Interviewer: What is the target?

Designer: The PsbP protein from Mucilaginibacter, possibly just one domain of it. The binder is a 66-residue minibinder.

Interviewer: Here is the target sequence: MKKIYALVITLLITAGIVNAQDGWVTHKGDNRVSVKFPTDPKELVPGSFIASDKDSIAYIFTIVDFVQVAGIDSVALAPIKATPEFAAQLKTGMNQSLPDVNLEDFSISTWKGFTSYHSTGTDSKKKNYDLFMFIIGNKLYSVSTIIPEGVSTKGREFFSNSIQISN

And the starting binder: SLSRAERRVLERLAEPGLGTPFVATYENDNGIPVTVDYIEFDDDIVTAHLRDIDTGEKETKEIDLS

The two are predicted to dock like this:
Amino acid sequence: MKKIYALVITLLITAGIVNAQDGWVTHKGDNRVSVKFPTDPKELVPGSFIASDKDSIAYIFTIVDFVQVAGIDSVALAPIKATPEFAAQLKTGMNQSLPDVNLEDFSISTWKGFTSYHSTGTDSKKKNYDLFMFIIGNKLYSVSTIIPEGVSTKGREFFSNSIQISN
Amino acid sequence: SLSRAERRVLERLAEPGLGTPFVATYENDNGIPVTVDYIEFDDDIVTAHLRDIDTGEKETKEIDLS
């Protein structure tokens, strides 16, 4: 009897700890992509959502719909999205948006079958930028973090691992 | 190498702010088309520096993440 109570209590504590660790909230970006934020995110400009945690890590999720902003569909994107010229344009646009950040060139890869892009950089306050992007159809998704100097990267790992792709 | 059609798509995307992961062009609360010139991250304050595409008039939008 007493040994059974100890086992049940241990299981309940473990289950409770696992449930309490996920204080992150699901943000459904569109019908295809969701991420989790450590707190309810705020919208800076349409399609760009940001939250921070107690360590002042900024978590940024952005969607750019190329049809909506430029009339460019997935057929037009398909032959250019994996080219060095396109990745160079992403860097140019990010440098315009983040003029204080010394960004590396975007590497081009494949992530879950999608063309993906990754860059890192630092700013004058030594904050560490990690910019991860991918294209699905006519949309560009960005899942990015800004980490203060000397702060753990575990929050970035949780954020990146929270990306869910729906069919 | 890219075809002429492919180069035209890249040139369209090179117009200010159209290829960035921060939405560079949208209509503000007054229905005016604005573009994002740059973003500042200062502690928990995030400031978007915006510009009227037609007039060049500047505005800011700020959020507090704390």

Where do they meet?

Designer: The binder's helix lies against the target's helices, around Ile72, Ile80 and Phe86. The following loop reaches target Met94, and the binder's strands cover target Leu44, Val45 and Ile50. Nothing here is measured in a lab: the structures are predicted, and each effect is judged from the computed interface. Every trial is compared with the best design so far, the template.

Interviewer: The first trial is Glu6Asp + Thr20Ser + Tyr26Phe + Ile39Val. What happens?

Designer: The modelled interaction gets stronger, and this becomes the template. In the loop, Ser20 stays against target Gly93 and adds a hydrogen bond to Ser97. Asp6 in the helix and Phe26 and Val39 in the strands keep their predecessors' contacts. The new bond may help, but the four substitutions can't be separated here.

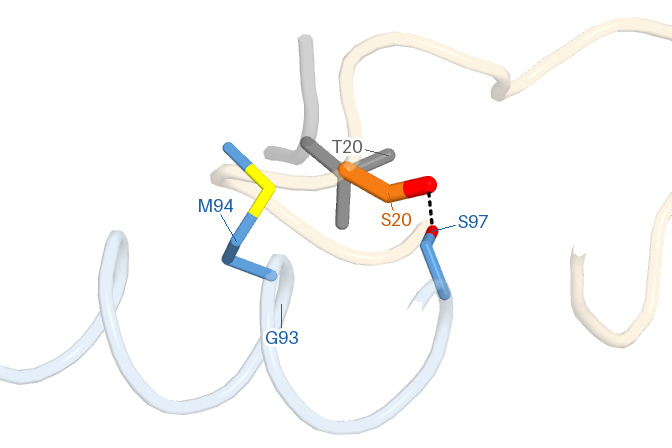
Thr20Ser beside target Gly93, Met94 and Ser97, with the old side chain gray, the new one orange and the target's residues blue. Only one of the repeated predictions is pictured each time, with dashes for its possible hydrogen bonds; a bond that most other predictions lack is treated as absent in the text.

Interviewer: What about Leu2Thr + Arg7Met + Phe22Trp + Phe26Ile?

Designer: Predicted affinity decreases sharply. Thr2 gives up the contact with target Glu85, while position 7 has no stable contact either way. Trp22 hydrogen-bonds to target Thr62 and gains Met94 but loses Ser48, and Ile26 still meets Val45 and Pro46. The bulkier ring may fit poorly, though it isn't tested alone.

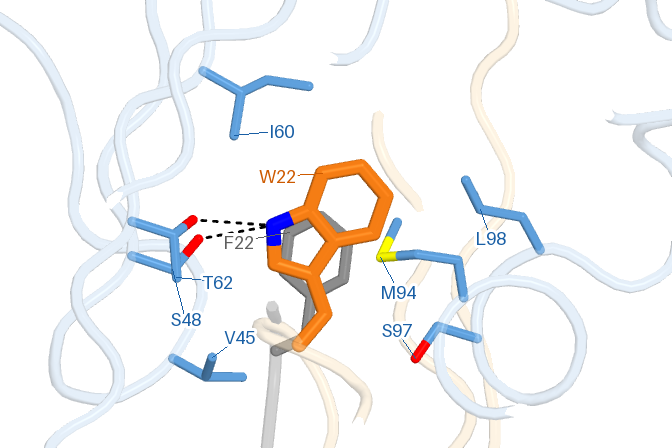
Phe22Trp among target Ser48, Ile60, Thr62, Met94, Ser97 and Leu98.

Interviewer: And Leu18Met + Gly19Thr + Val23Ala + Asp44Asn?

Designer: That is a better predicted binder, so all four are carried forward. Gly19 only brushed the target helix, whereas Thr19 hydrogen-bonds to Gln89's side chain and backbone and rests against Leu90, plausibly anchoring the loop. Met18 reaches target Ala70, Ala23 keeps Val64, and Asn44 keeps the bond to Ser52 while losing Ser56. The credit belongs to the group.

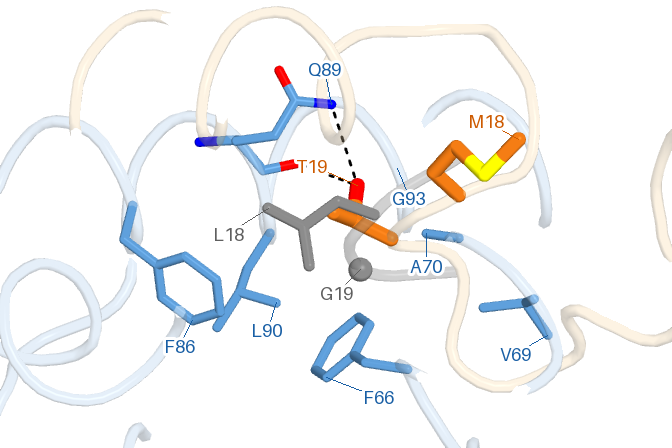
Gly19Thr and Leu18Met near target Phe66, Ala70, Gln89 and Leu90.

Interviewer: What does Ser20Thr do alone?

Designer: The modelled interaction gets weaker. Threonine keeps the bond to target Ser97 and touches Gly93, but binder Gly17 loses its backbone bond to target Gln96. Branching close to the backbone may nudge the loop out of position.

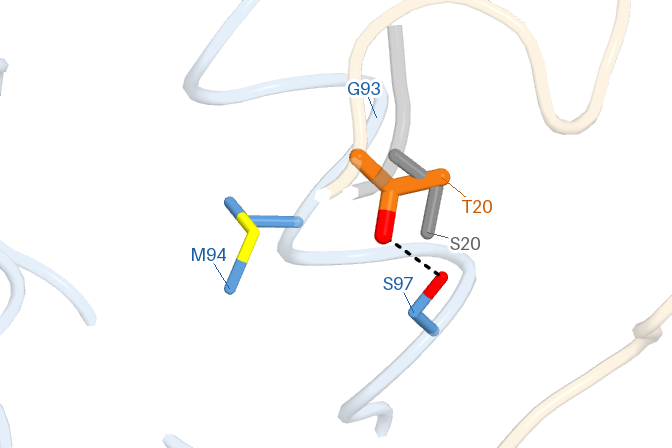
Ser20Thr next to target Gly93, Met94 and Ser97.

Interviewer: And Lys61Gln, on the binder's fourth strand?

Designer: Predicted affinity decreases. Lysine lies along target Leu44 and hydrogen-bonds to its backbone, while glutamine holds no lasting contact. The shorter, neutral side chain probably can't do either job from there.

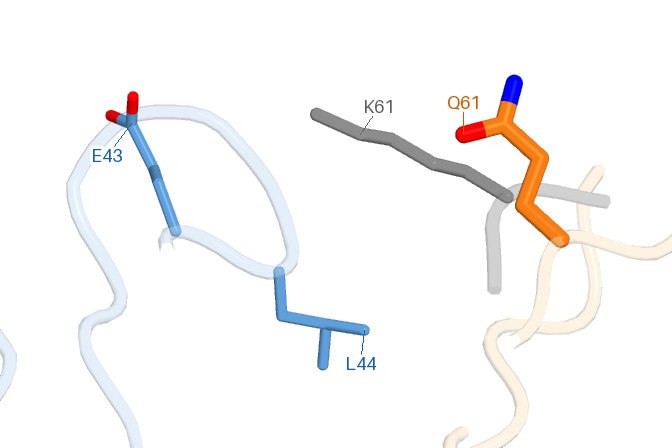
Lys61Gln by target Glu43 and Leu44.

Interviewer: How does Phe26Leu + Phe41Trp + Ala48Val + Asp64Ser fare?

Designer: It is a much poorer predicted binder. Leu26 loses target Val45, and Trp41 stays among Ile50, Ile60, Leu98 and Ile146 but loses Ala58. Val48 keeps target Leu44, and Ser64 keeps the backbone bond to Lys42. Resizing several nonpolar strand residues may spoil the fit, but no single culprit emerges.

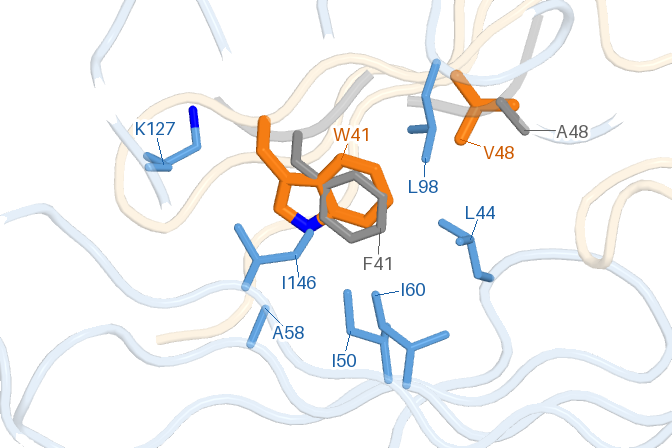
Phe41Trp and Ala48Val with target Leu44, Ile50, Ala58, Ile60, Leu98 and Ile146.

Interviewer: What about Arg12Lys, in the helix?

Designer: Predicted affinity is about the same, and the template keeps arginine. Lysine loses the hydrogen bond to target Ala70's backbone but still lies against Ala70 and Ile72, suggesting that the long hydrocarbon stem matters more than that bond.

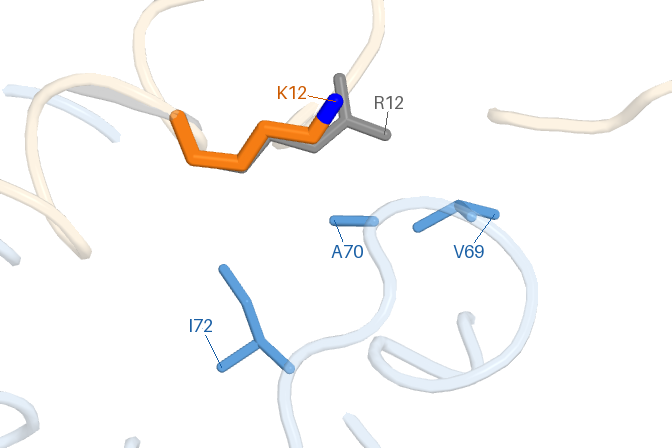
Arg12Lys near target Val69, Ala70 and Ile72.

Interviewer: Next is Val9Leu + Leu13Ile + Thr19Ser + Pro21Glu.

Designer: The modelled interaction gets weaker. In the helix, Leu9 trades target Ile80 for Ala76, and Ile13 keeps only Phe86. In the loop, Ser19 retains just the bond to target Gln89's backbone, while Glu21 adds bonds to Ser97, Ser142 and Ser144. Those polar gains apparently don't repay the lost packing.

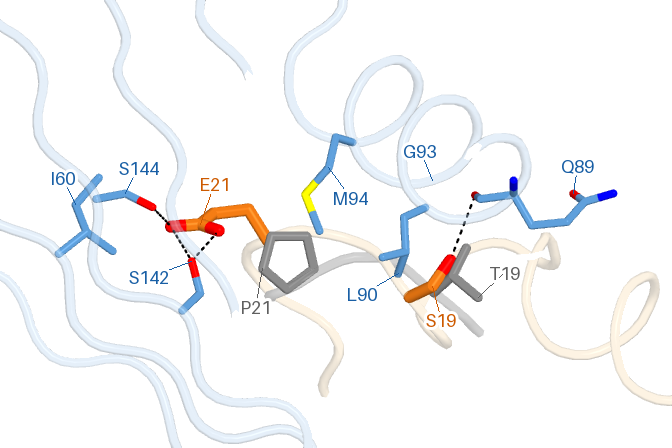
Pro21Glu and Thr19Ser near target Gln89, Leu90, Met94, Ser142 and Ser144.

Interviewer: And Leu13Val + Ala14Met + Ala24Leu + Tyr38Asp?

Designer: Predicted affinity decreases steeply. Leu13 sat against target Phe66, Ile72 and Phe86, but Val13 hardly reaches the target. Met14 gains target Gln89, while Leu24 loses Val45 and Asp38 loses Ser97. With losses in helix, loop and strand, the damage may be shared.

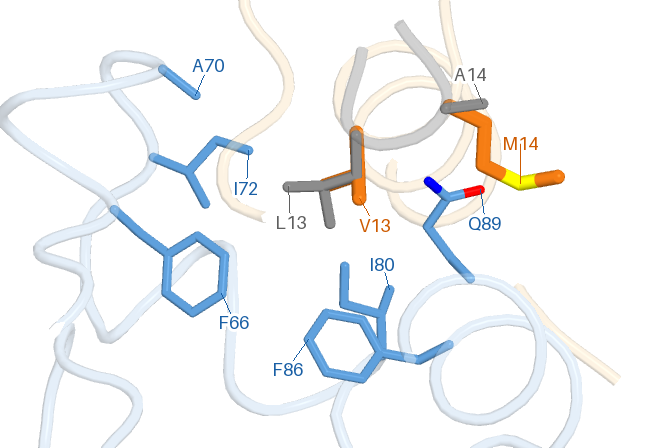
Leu13Val and Ala14Met facing target Phe66, Ile72, Phe86 and Gln89.

Interviewer: What if Leu13Val is the only substitution?

Designer: It makes a poorer predicted binder, though less drastically, so the other three probably added to that loss. Valine touches target Phe66 and Phe86 but loses Ile72 and the backbone bond to Gln89. Isoleucine lost those too, suggesting that leucine, branching farther out, spans this hydrophobic patch better.

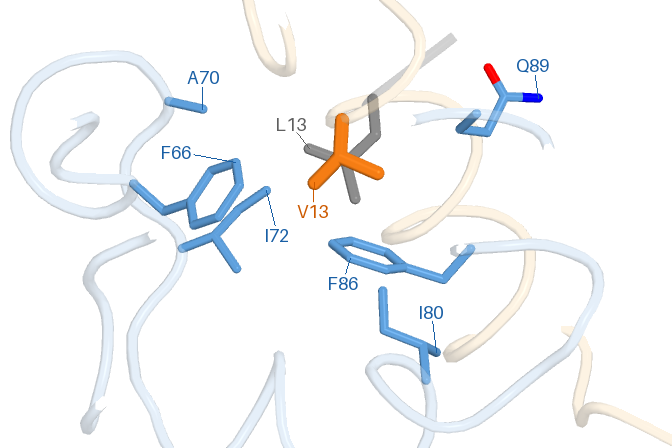
Leu13Val among target Phe66, Ile72, Phe86 and Gln89.

Interviewer: What comes of Ala24Pro, in the loop?

Designer: The modelled interaction gets far weaker. Proline still touches target Val45, yet binder Leu13 and Gly17 lose their backbone bonds to target Gln89 and Gln96. Its ring restricts the backbone, which may strain the whole loop.

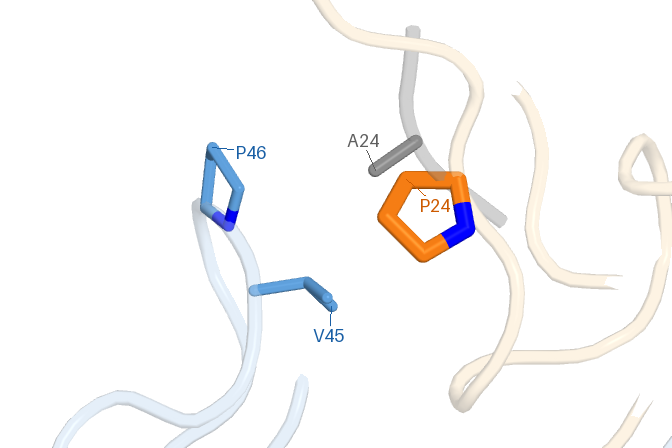
Ala24Pro beside target Val45 and Pro46.

Interviewer: And Leu65Glu, near the binder's C-terminus?

Designer: Predicted affinity decreases. Leucine covers target Ile50, Ala51 and Ser52, whereas glutamate reaches only Ser52, and binder Asn44 shifts its bond from Ser52 to Ser56. A charge probably suits this largely nonpolar spot poorly.

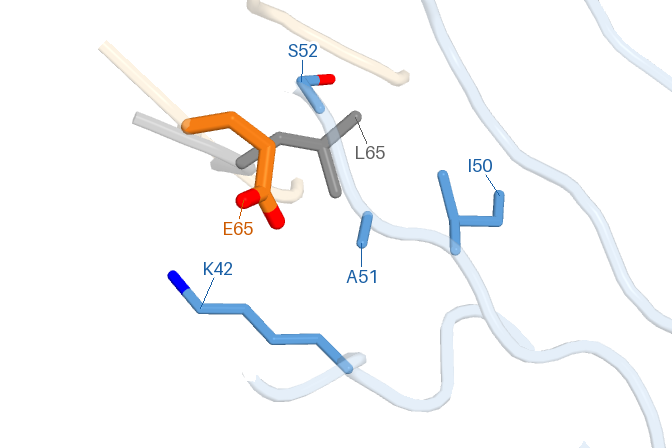
Leu65Glu near target Ile50, Ala51 and Ser52.

Interviewer: How about Phe22Leu + Val36Met + Leu50Tyr + Asp64Glu?

Designer: The result is a far poorer predicted binder. Phe22 nestled among target Leu44, Ser48, Ile60, Thr62 and Leu98, while Leu22 meets only Ser97. On the strands, Met36 adds target Leu44, Tyr50 makes no steady contact, and Glu64 keeps the backbone bond to Lys42. Losing the ring is a plausible cause, but isn't isolated.

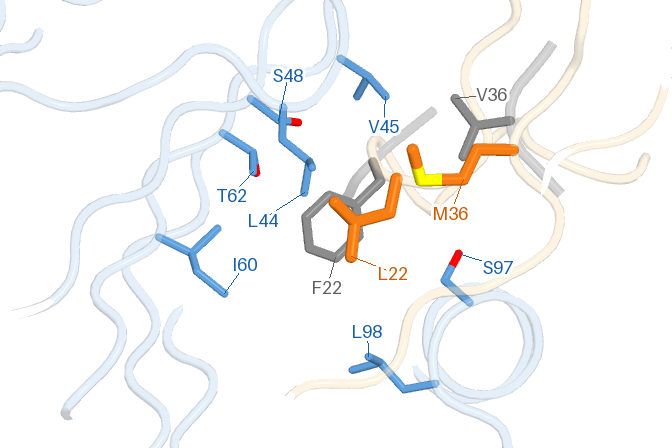
Phe22Leu and Val36Met with target Leu44, Val45, Ile60, Thr62, Ser97 and Leu98.

Interviewer: And Ser20Leu + Tyr38Ser + Asn44Gln + Leu65Ser?

Designer: The modelled interaction is essentially unchanged, so the template stands. Leu20 reaches target Val64, Phe66 and Leu140, showing that a larger residue can fit there. Ser38 keeps target Ser97 and Pro99, Gln44 swaps its bond from Ser52 to Asp53's backbone, and Ser65 bonds to Ser52 while keeping Ile50 and Ala51. Binder Arg12 and Met18 lose their packing against target Ala70, so gains and losses may cancel.

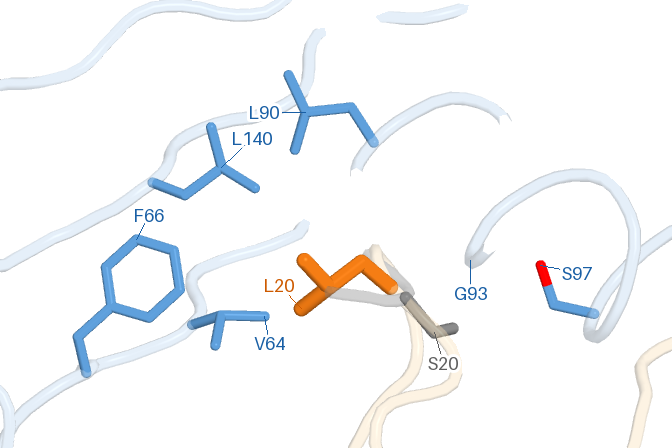
Ser20Leu among target Val64, Phe66, Ser97 and Leu140.

Interviewer: What about Asp6Glu + Phe26Tyr + Val39Ile + Ile63Val?

Designer: Predicted affinity decreases. The first three restore starting residues with the same contacts as before. On the fourth strand, Val63 keeps target Lys42 and Leu44 but falls short of Ile50. That could matter, although the reversions may also contribute.

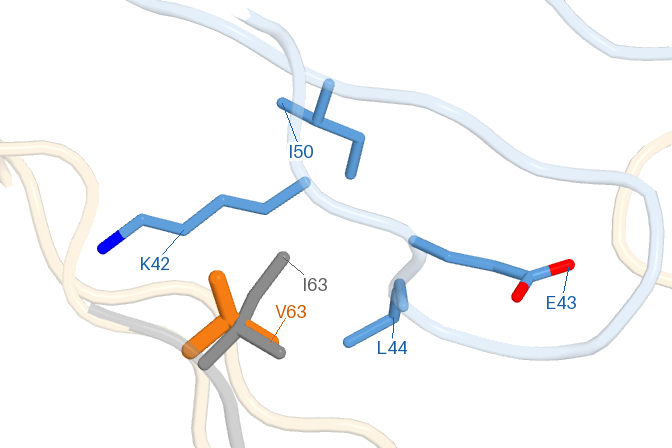
Ile63Val against target Lys42, Leu44 and Ile50.

Interviewer: What does Ala24Gly do?

Designer: The modelled interaction gets stronger, and glycine joins the template. The contacts don't explain it: position 24 loses target Val45 and only grazes Val69, while binder Ser20 loses its bond to Ser97 and Phe22 loses Ile60. Glycine may let the loop relax, which would fit the poor results with proline and, among other substitutions, leucine.

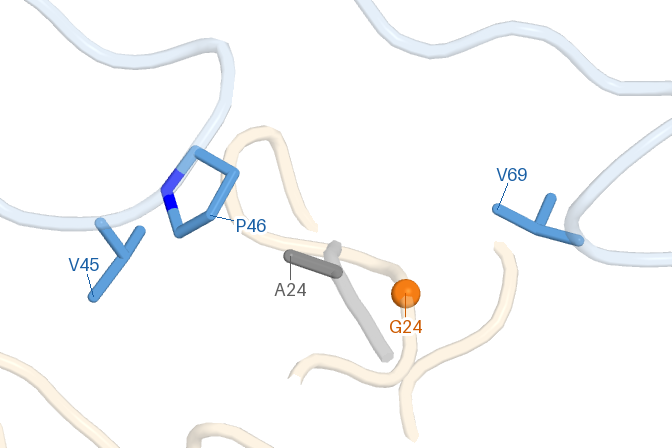
Ala24Gly near target Val45, Pro46 and Val69.

Interviewer: And Val39Gln, on the second strand?

Designer: Predicted affinity decreases greatly. The backbone bond to target Ser97 survives, but the packing against Leu44 goes, and binder Leu13, Gly17 and Thr19 lose bonds to the target helix. Valine and isoleucine both meet Leu44, so a branched nonpolar residue seems to suit this position.

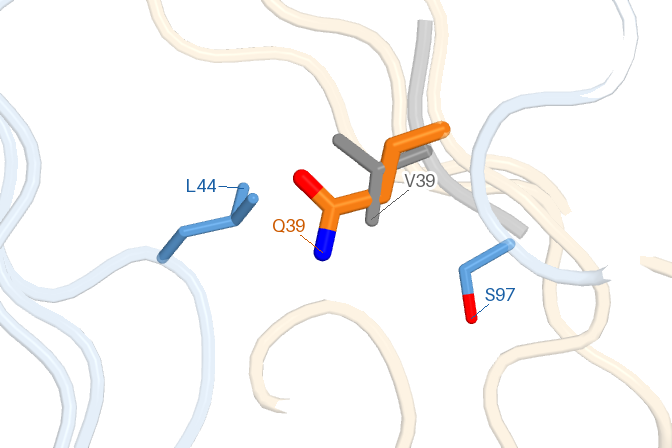
Val39Gln with target Leu44 and Ser97.

Interviewer: What about Val46Ala, on the third strand?

Designer: It is neither a better nor a poorer predicted binder, and valine stays. Alanine keeps target Leu44 but loses Ile50, while binder Asp42 gains a salt bridge to target Lys127. The lost contact may be minor or compensated.

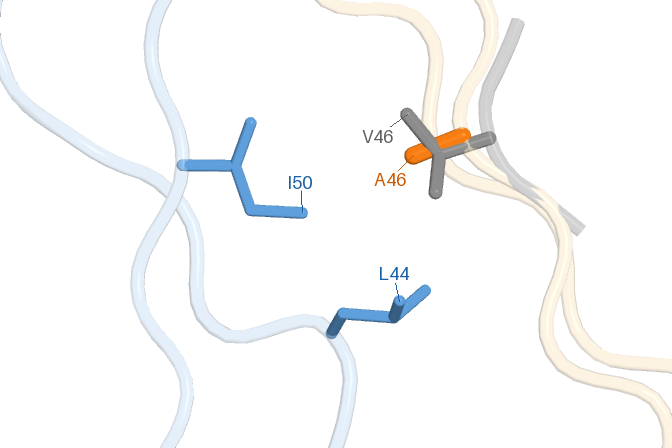
Val46Ala beside target Leu44 and Ile50.

Interviewer: Which design comes out best overall?

Designer: The one carrying Glu6Asp + Leu18Met + Gly19Thr + Val23Ala + Ala24Gly + Tyr26Phe + Ile39Val + Asp44Asn + Thr20Ser. It is a far better predicted binder than the start, with a confidently modelled interface.

Its sequence is: SLSRADRRVLERLAEPGMTSPFAGTFENDNGIPVTVDYVEFDDNIVTAHLRDIDTGEKETKEIDLS

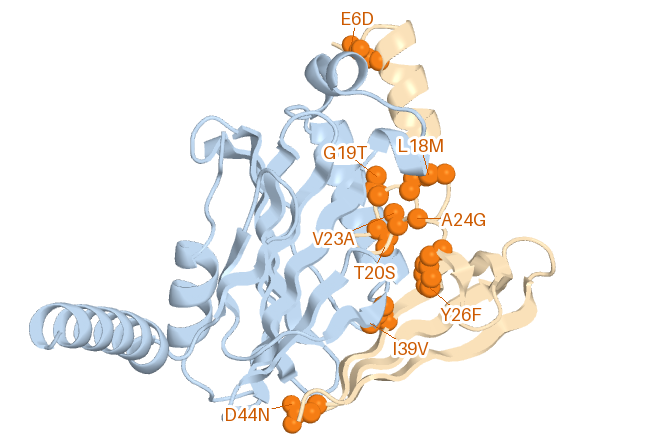
The final complex, with the target pale blue, the binder pale orange and side chains that differ from the start as orange spheres.

Interviewer: So what does this target want from a binder?

Designer: The predictions favor nonpolar cover for both its helices and its strands. That means leucine at binder position 13 against target Phe66, Ile72 and Phe86, and valine at 39 and lysine at 61 against target Leu44. In the loop they favor serine over threonine at 20, and glycine at 24. Threonine at 19, bonding to target Gln89, and phenylalanine at 22, 26 and 41 also look preferable, though that evidence comes from combined substitutions. Binder positions 12 and 46 tolerate lysine and alanine respectively.

They disfavor valine at 13, proline at 24, glutamine at 39 or 61, and glutamate at 65. Extra hydrogen bonds alone don't ensure higher predicted affinity, especially when they come with lost hydrophobic packing.